The starting design is a nanobody (VHH) that, as modelled, lays its three CDR loops against the strands of its target, a DUF2158 domain-containing protein from Enterobacterales.

Target sequence: MSKSKNPRTPNYKLGDRVYLNSGGPEMTISDIELQIRTDEFTGTYRCQWFGGKKLERGTFPEESLTQTNPKS

Starting nanobody: EVQLVESGGGLVQPGGSLRLSCAASGRTSIIEAAGWFRQAPGKGRELVASILIKTGPTYYPDSVEGRFTISRDNAKRMVYLQMNSLRAEDTAVYYCAAVTSYSEDGEYDYWGQGTQVTVSS

The two are predicted to dock like this:
């Protein structure tokens, strides 16, 4: 599989604190998702946070994330 | 497989401090979060601290906020619980637990044997 003509660079890094644009809890970037064959950024991140006593996890597109709490 | 072993429990006076240790062994690279739970006789297990192993953020319930601190030393495969300003109601068996990459729904699947903490005058 050939590389993309315009490879995408992630705006966030491992450990960054982020929120969904729609609100919700503070999350931590745990993984930057890469295409298996090209190592190119897919545009998505794996995030983790605690919802009480459980570890919560989700994968989100970069466009859905912000570093400023939208409810503040 | 992951093995967890707690240590550091004991008898302490009210207002005192203890530091619990949790040694992790086995496939520790799959651990995503660690937590300390406690269980008093006749009660359910209660989470008292949790930490994201890779990135460091922590969580505490209101009952221990400001008194307990969880930390980790990834190079030594250790997780710690510093307990300050101890009260009689902190008396319980304390368990170290882990969530791994294979854990469903963020559940703690691996548990230590527990260490007794007794706060008594």
């Amino acid at each position: 599989m050939s590389k993309s003509k315009n490879p995408r660079t992630p705006n966030y890094k491992l450990g960054d604190r982020v929120y969904l644009n729609s609100g919700g809890p503070e999350m931590t970037i745990s993984d930057i998702e890469l295409q298996i064959r090209t190592d190119e950024f897919t545009g998505t991140y794996r995030c983790q946070w605690f919802g009480g006593k459980k570890l919560e996890r989700g994968t989100f597109p970069e466009e859905s994330l912000t570093q400023t709490n939208p409810k503040s | 497989e992951v093995q967890l072993v707690e240590s550091g429990g004991g008898l302490v006076q009210p207002g005192g401090s203890l530091r619990l240790s949790c040694a992790a062994s086995g496939r520790t690279s799959i651990i995503e979060a660690a937590g300390w739970f406690r269980q008093a006789p006749g009660k359910g297990r209660e989470l008292v601290a949790s930490i994201l192993i890779k990135t460091g953020p922590t969580y505490y319930p209101d009952s221990v906020e400001g008194r307990f601190t969880i930390s980790r030393d990834n190079a030594k495969r250790m997780v710690y619980l510093q307990m300050n300003s101890l009260r009689a109601e902190d008396t319980a068996v304390y368990y170290c637990a882990a969530v791994t990459s294979y854990s469903e729904d963020g559940e703690y699947d691996y548990w230590g044997q527990g260490t007794q903490v007794t706060v008594s005058s």

Residues are numbered sequentially along each chain, with no antibody numbering scheme. The binder's CDR1 pairs with target R46 and R57 and touches F50. CDR2 covers target T28, Q48 and F50 and reaches S30 and D31, while CDR3 runs along target K54, L55 and R57.

All structures and effects here come from computational prediction, not measurement. Each mutant changes one binder residue and is compared with the baseline, the best design so far.

In the model, does G106V in CDR3 tighten or loosen the complex?

Result: It loosens it greatly. Binder G106 makes a backbone-to-backbone hydrogen bond with target L55, whereas the mutant has no reliable pose. A branched side chain may crowd this close approach or restrict the loop's shape.

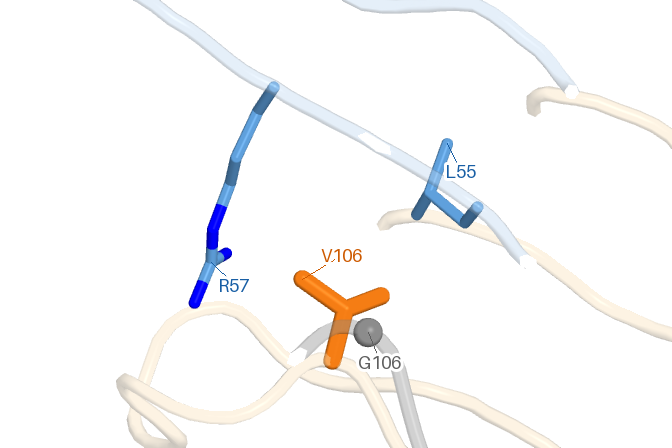
G106V near target L55 and R57, with the old side chain gray, the new one orange and target residues blue. Here and below, any dashes link polar atoms that lie close in one sampled model; only those that persist from model to model count as bonds in the text.

Is the CDR1 mutant E32K predicted to bind worse than the baseline?

Result: Yes, far worse. Binder E32 forms salt bridges with target R46 and R57. Lysine brings positive charge to an already positive patch, which probably explains why no convincing complex emerges.

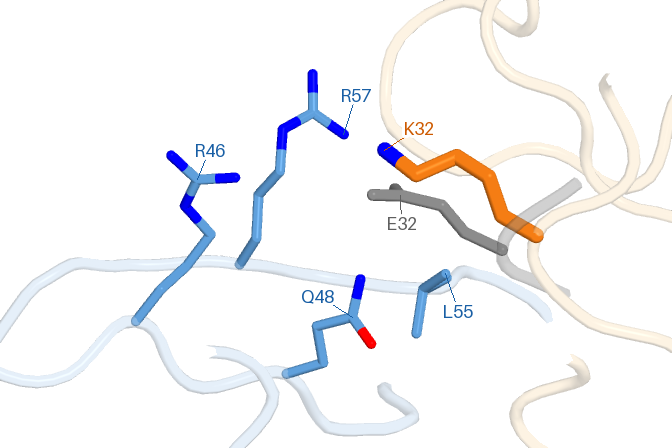
E32K near target R46, Q48 and R57.

What is the predicted effect of Y108R in CDR3 on binding?

Result: A steep decline. Binder Y108 only grazes target F50 and K53, yet the mutant cannot be placed with confidence. Such light contact does not explain the loss; the ring may help support CDR3.

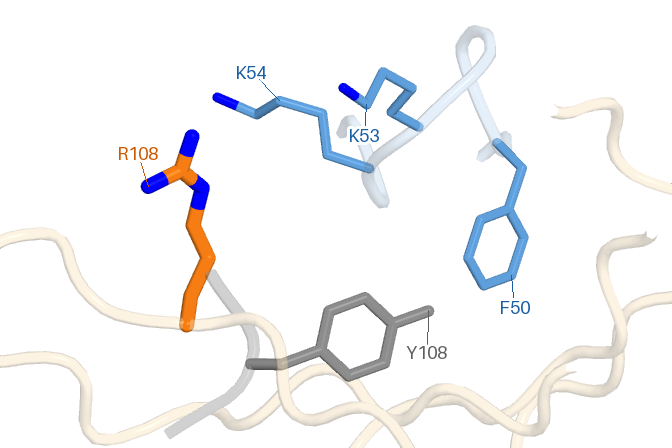
Y108R near target F50, K53 and K54.

Does T55L in CDR2 improve predicted binding?

Result: No, it is roughly neutral, and threonine stays. Leucine keeps the contact with target T28 and trades G15 for S30. Binder F37 and Y108 now pack against target K53, and binder L52 against target L55, but binder K54 loses its hydrogen bond to target S30 and salt bridge to D31. The gains and losses may cancel.

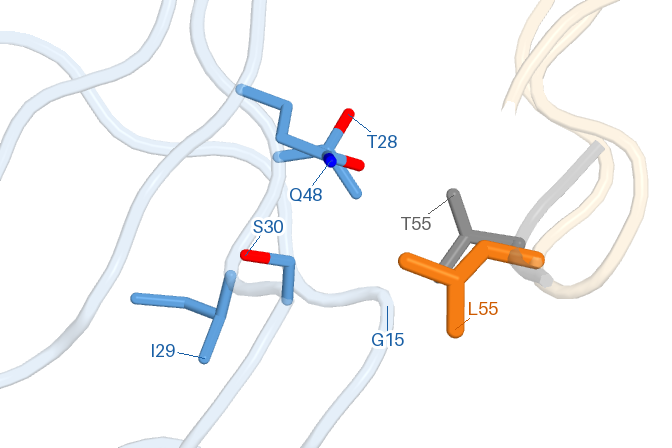
T55L near target G15, T28 and S30.

Does G106D in CDR3 make the modelled complex tighter or looser?

Result: Looser. Glycine's backbone bond to target L55 gives way to an uncertain pose. The loss is milder than with valine, but both suggest that a side chain is hard to accommodate here.

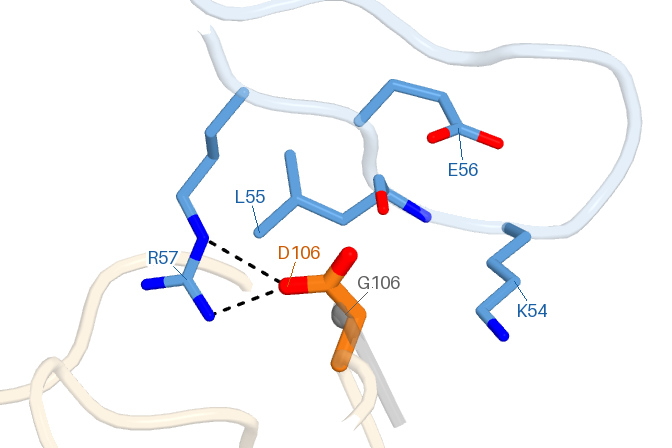
G106D near target K54, L55, E56 and R57.

Is Y59F in CDR2 expected to bind worse than the baseline?

Result: No, they are comparable, and tyrosine is kept. Either ring rests against target F50, so the hydroxyl appears to add little.

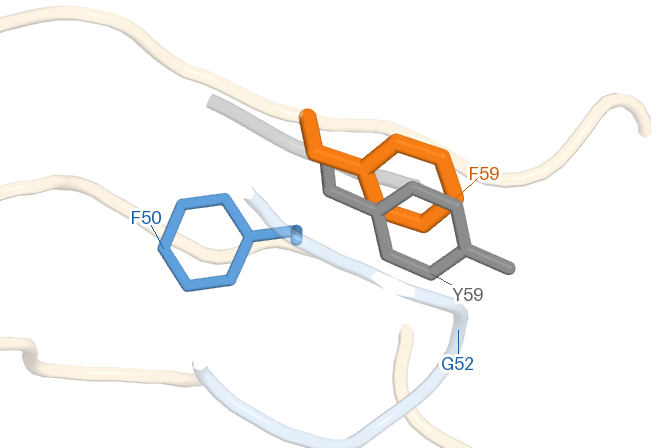
Y59F near target F50 and G52.

How does Y108E in CDR3 affect predicted binding?

Result: It declines sharply. Tyrosine's light touch on target F50 and K53 is replaced by no dependable pose. Since both charges fare badly, losing the aromatic ring or introducing any charge is a likelier cause than the charge's sign.

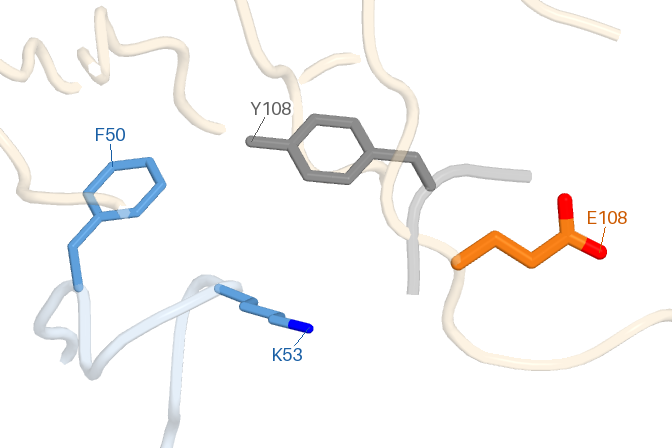
Y108E near target F50 and K53.

Does L52P in CDR2 improve binding in the model?

Result: No, it makes it much worse. Binder L52 lies against target Q48 and F50, while the mutant's placement is unresolved. Proline has less reach and constrains the backbone, so it may both empty this contact and distort the loop.

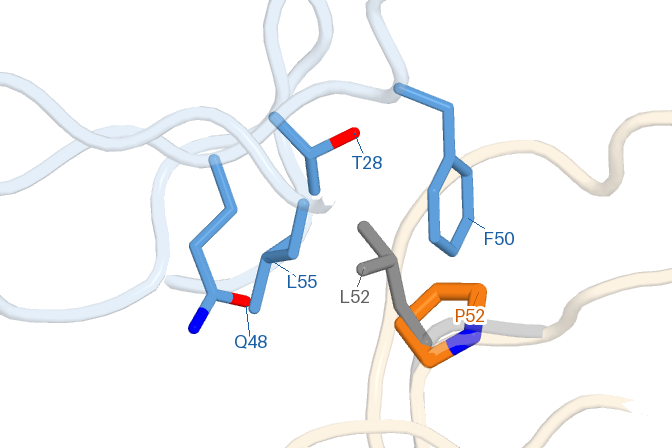
L52P laid onto the earlier design's pose, near target T28, Q48, F50 and L55.

Is D105S in CDR3 predicted to tighten or loosen the complex?

Result: It tightens it, and the mutant becomes the baseline. Binder D105 has a hydrogen bond to target K54 involving the backbone; serine merely brushes target K54, L55 and R57. The contacts do not account for the gain, though a small neutral residue might suit this acidic loop better.

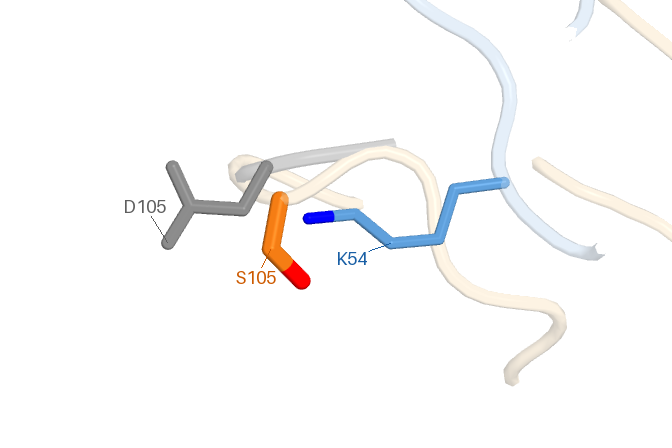
D105S near target K54.

Is the CDR2 mutant L52D a worse predicted binder than the baseline?

Result: Yes, by a wide margin. In this baseline, binder L52 touches target T28, Q48 and F50; with aspartate, no trustworthy pose is found. Burying a charge against this largely uncharged surface is probably costly.

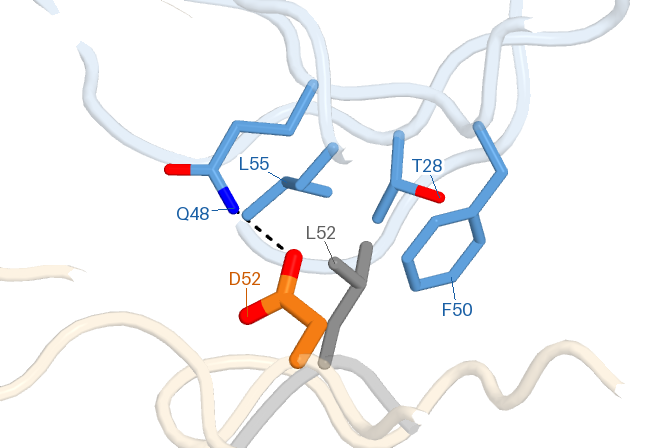
L52D near target T28, Q48, F50 and L55.

What does S105Y in CDR3 do to predicted binding?

Result: It weakens it, so serine remains. Tyrosine only skims target K54 and L55 and loses serine's faint contact with R57. The large ring seems to find nothing to settle against.

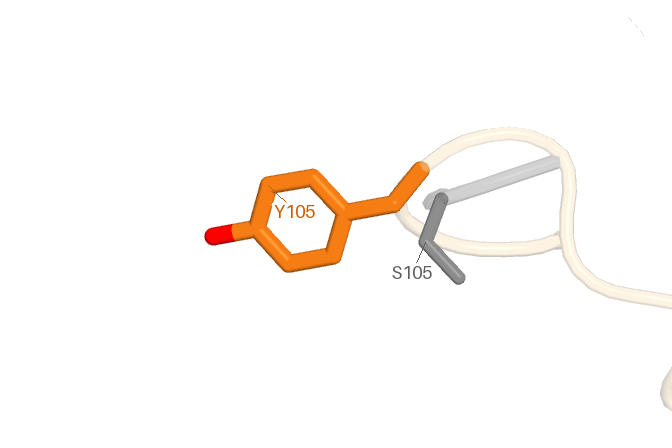
S105Y, with no target residue close enough to be drawn.

Does L52I in CDR2 improve modelled binding?

Result: Yes, and it joins D105S in the baseline. Isoleucine keeps target Q48 and F50, gives up T28 and adds W49 and L55. Nearby, binder A33 reaches target L55, binder K54 packs against target S30, and binder T55 hydrogen-bonds to target T28. Binder G106 loses its backbone bond and E107 its packing against target K54. The differently branched hydrophobe plausibly fits well enough to outweigh those losses.

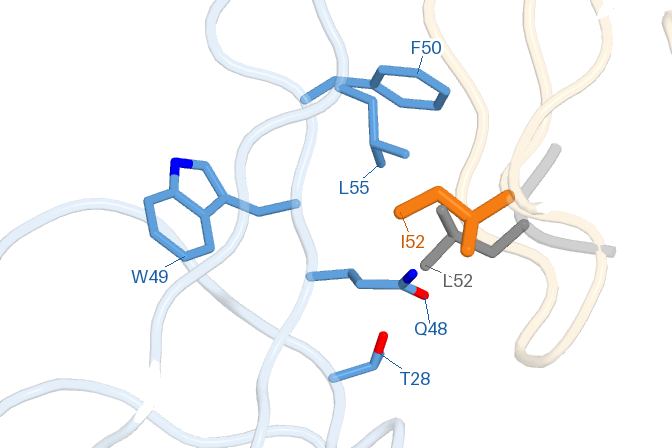
L52I near target Q48, W49, F50 and L55.

In the model, does S103T in CDR3 tighten or loosen the complex?

Result: Neither, so serine stays. Binder S103 now has only marginal contact with target R57. In the mutant, T103 and neighbouring E104 form backbone hydrogen bonds with that arginine, and binder G106 regains its bond to target L55. These additions bring no clear benefit.

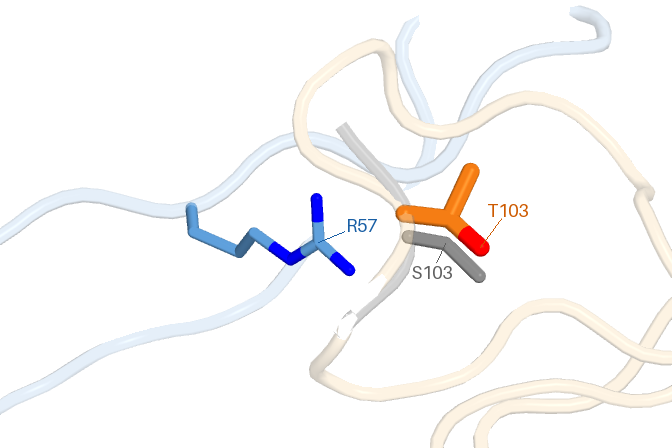
S103T near target R57.

Is Y59L in CDR2 predicted to bind worse than the baseline?

Result: No, about equally, and it is not adopted. Binder Y59 here touches target F50, G52 and K53; leucine keeps only F50. Meanwhile binder G106 recovers its backbone bond and E107 its packing against target K54. Hydrophobic contact with target F50 seems sufficient, with or without a ring.

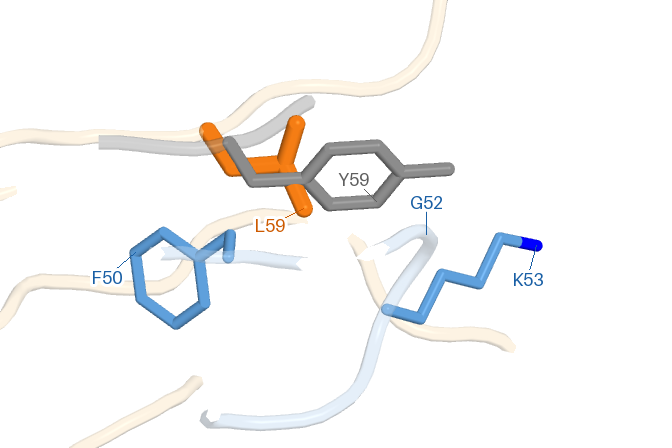
Y59L near target F50, G52 and K53.

What is the expected consequence of E32W in CDR1 for binding?

Result: A large decline, with no credible pose. Bulky, neutral tryptophan cannot replace glutamate's salt bridges to target R46 and R57, suggesting that the charge pairing matters.

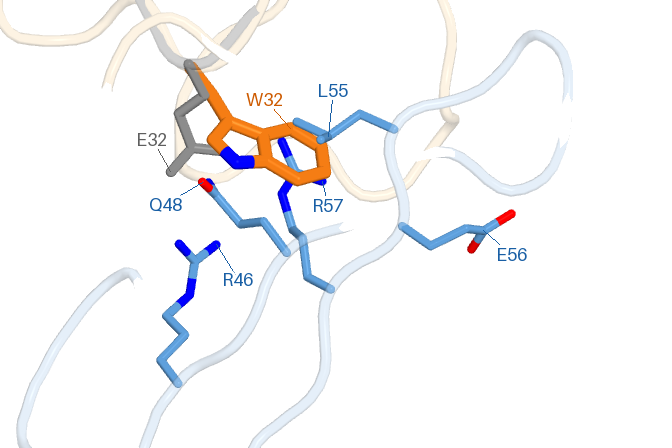
E32W laid onto the earlier design's pose, near target R46, Q48 and R57.

Does G106I in CDR3 improve predicted binding?

Result: No, it makes it far worse, and the pose becomes uncertain. Binder G106 only lightly contacts target L55 and R57 in this baseline, so its value probably lies in its small size or flexibility more than in its hydrogen bond.

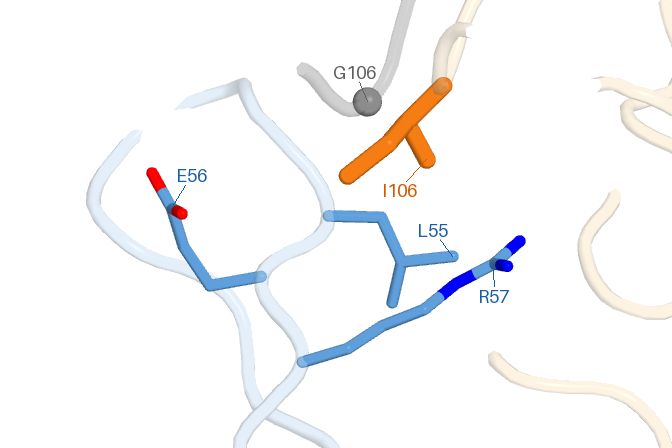
G106I near target L55, E56 and R57.

Does V99I in CDR3 tighten or loosen the computed complex?

Result: It tightens it, and the mutation is carried forward. Both residues pack against target L55, but isoleucine's extra carbon may fill the space more snugly. Binder G106 regains its backbone bond and E107 its packing against target K54, while binder A33 leaves target L55 and binder Y59 leaves target K53.

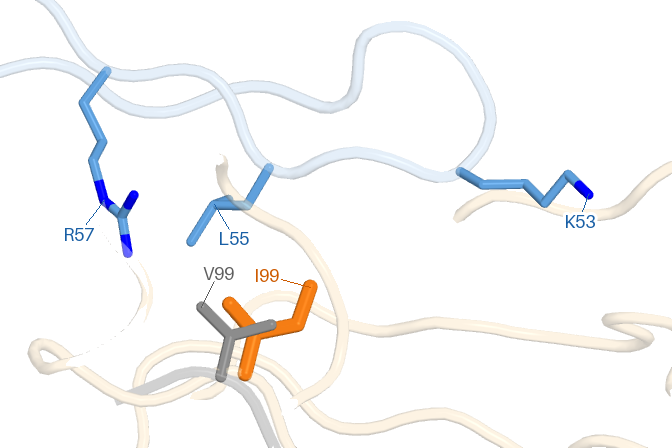
V99I near target K53, L55 and R57.

Is the CDR3 mutant I99Y expected to bind worse than the baseline?

Result: Yes, much worse. Tyrosine still meets target L55, but binder E107 loses both its packing and its salt bridge with target K54. The ring is probably too large and disturbs the rest of CDR3.

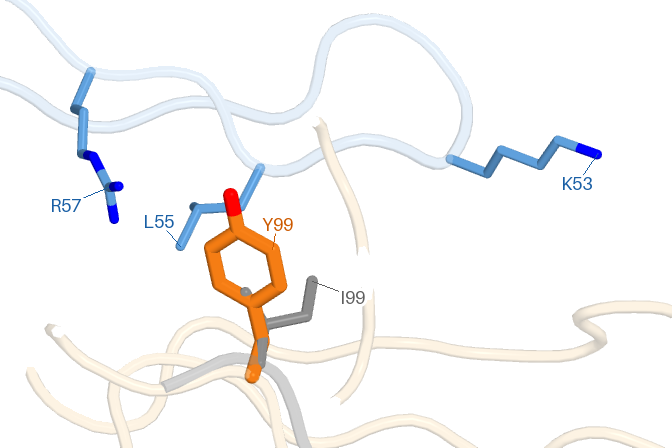
I99Y near target K53, L55 and R57.

How does predicted binding respond to E32N in CDR1?

Result: It falls steeply, leaving no well-defined pose. Asparagine is polar but shorter and uncharged, so it cannot form glutamate's salt bridges with target R46 and R57. Polarity alone appears insufficient.

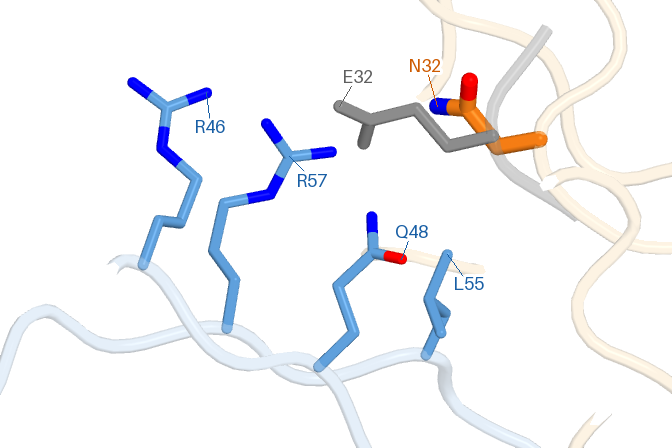
E32N near target R46, Q48 and R57.

The best design overall carries L52I, V99I and D105S. It is predicted to bind far better than the start, with a confidently modelled interface.

Final nanobody: EVQLVESGGGLVQPGGSLRLSCAASGRTSIIEAAGWFRQAPGKGRELVASIIIKTGPTYYPDSVEGRFTISRDNAKRMVYLQMNSLRAEDTAVYYCAAITSYSESGEYDYWGQGTQVTVSS

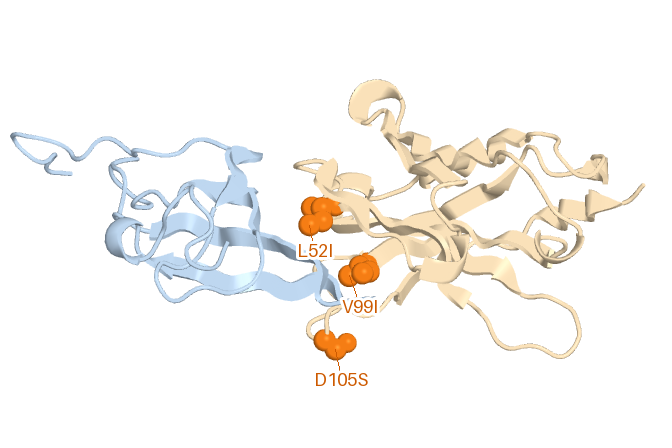
The whole final complex, with the target pale blue, the binder pale orange and side chains that differ from the start as orange spheres.

For this target, the predictions favor an acidic residue facing R46 and R57, supplied by binder E32, and medium-sized hydrophobes around F50 and L55. Isoleucine does best of the residues tried at both binder 52, against target Q48, W49, F50 and L55, and binder 99, against target L55. In CDR3 they favor glycine at 106, where the backbone meets target L55, a small serine at 105 and tyrosine at 108.

The final model also pairs binder K54 with target D31 and binder E107 with target K54, though neither binder position is mutated directly. There is latitude at binder 59 (tyrosine, phenylalanine or leucine), 55 (threonine or leucine) and 103 (serine or threonine). The predictions argue against removing the acid at binder 32, proline or aspartate at 52, a bulky ring at 99 or 105, a charge at 108, and replacing the glycine at 106.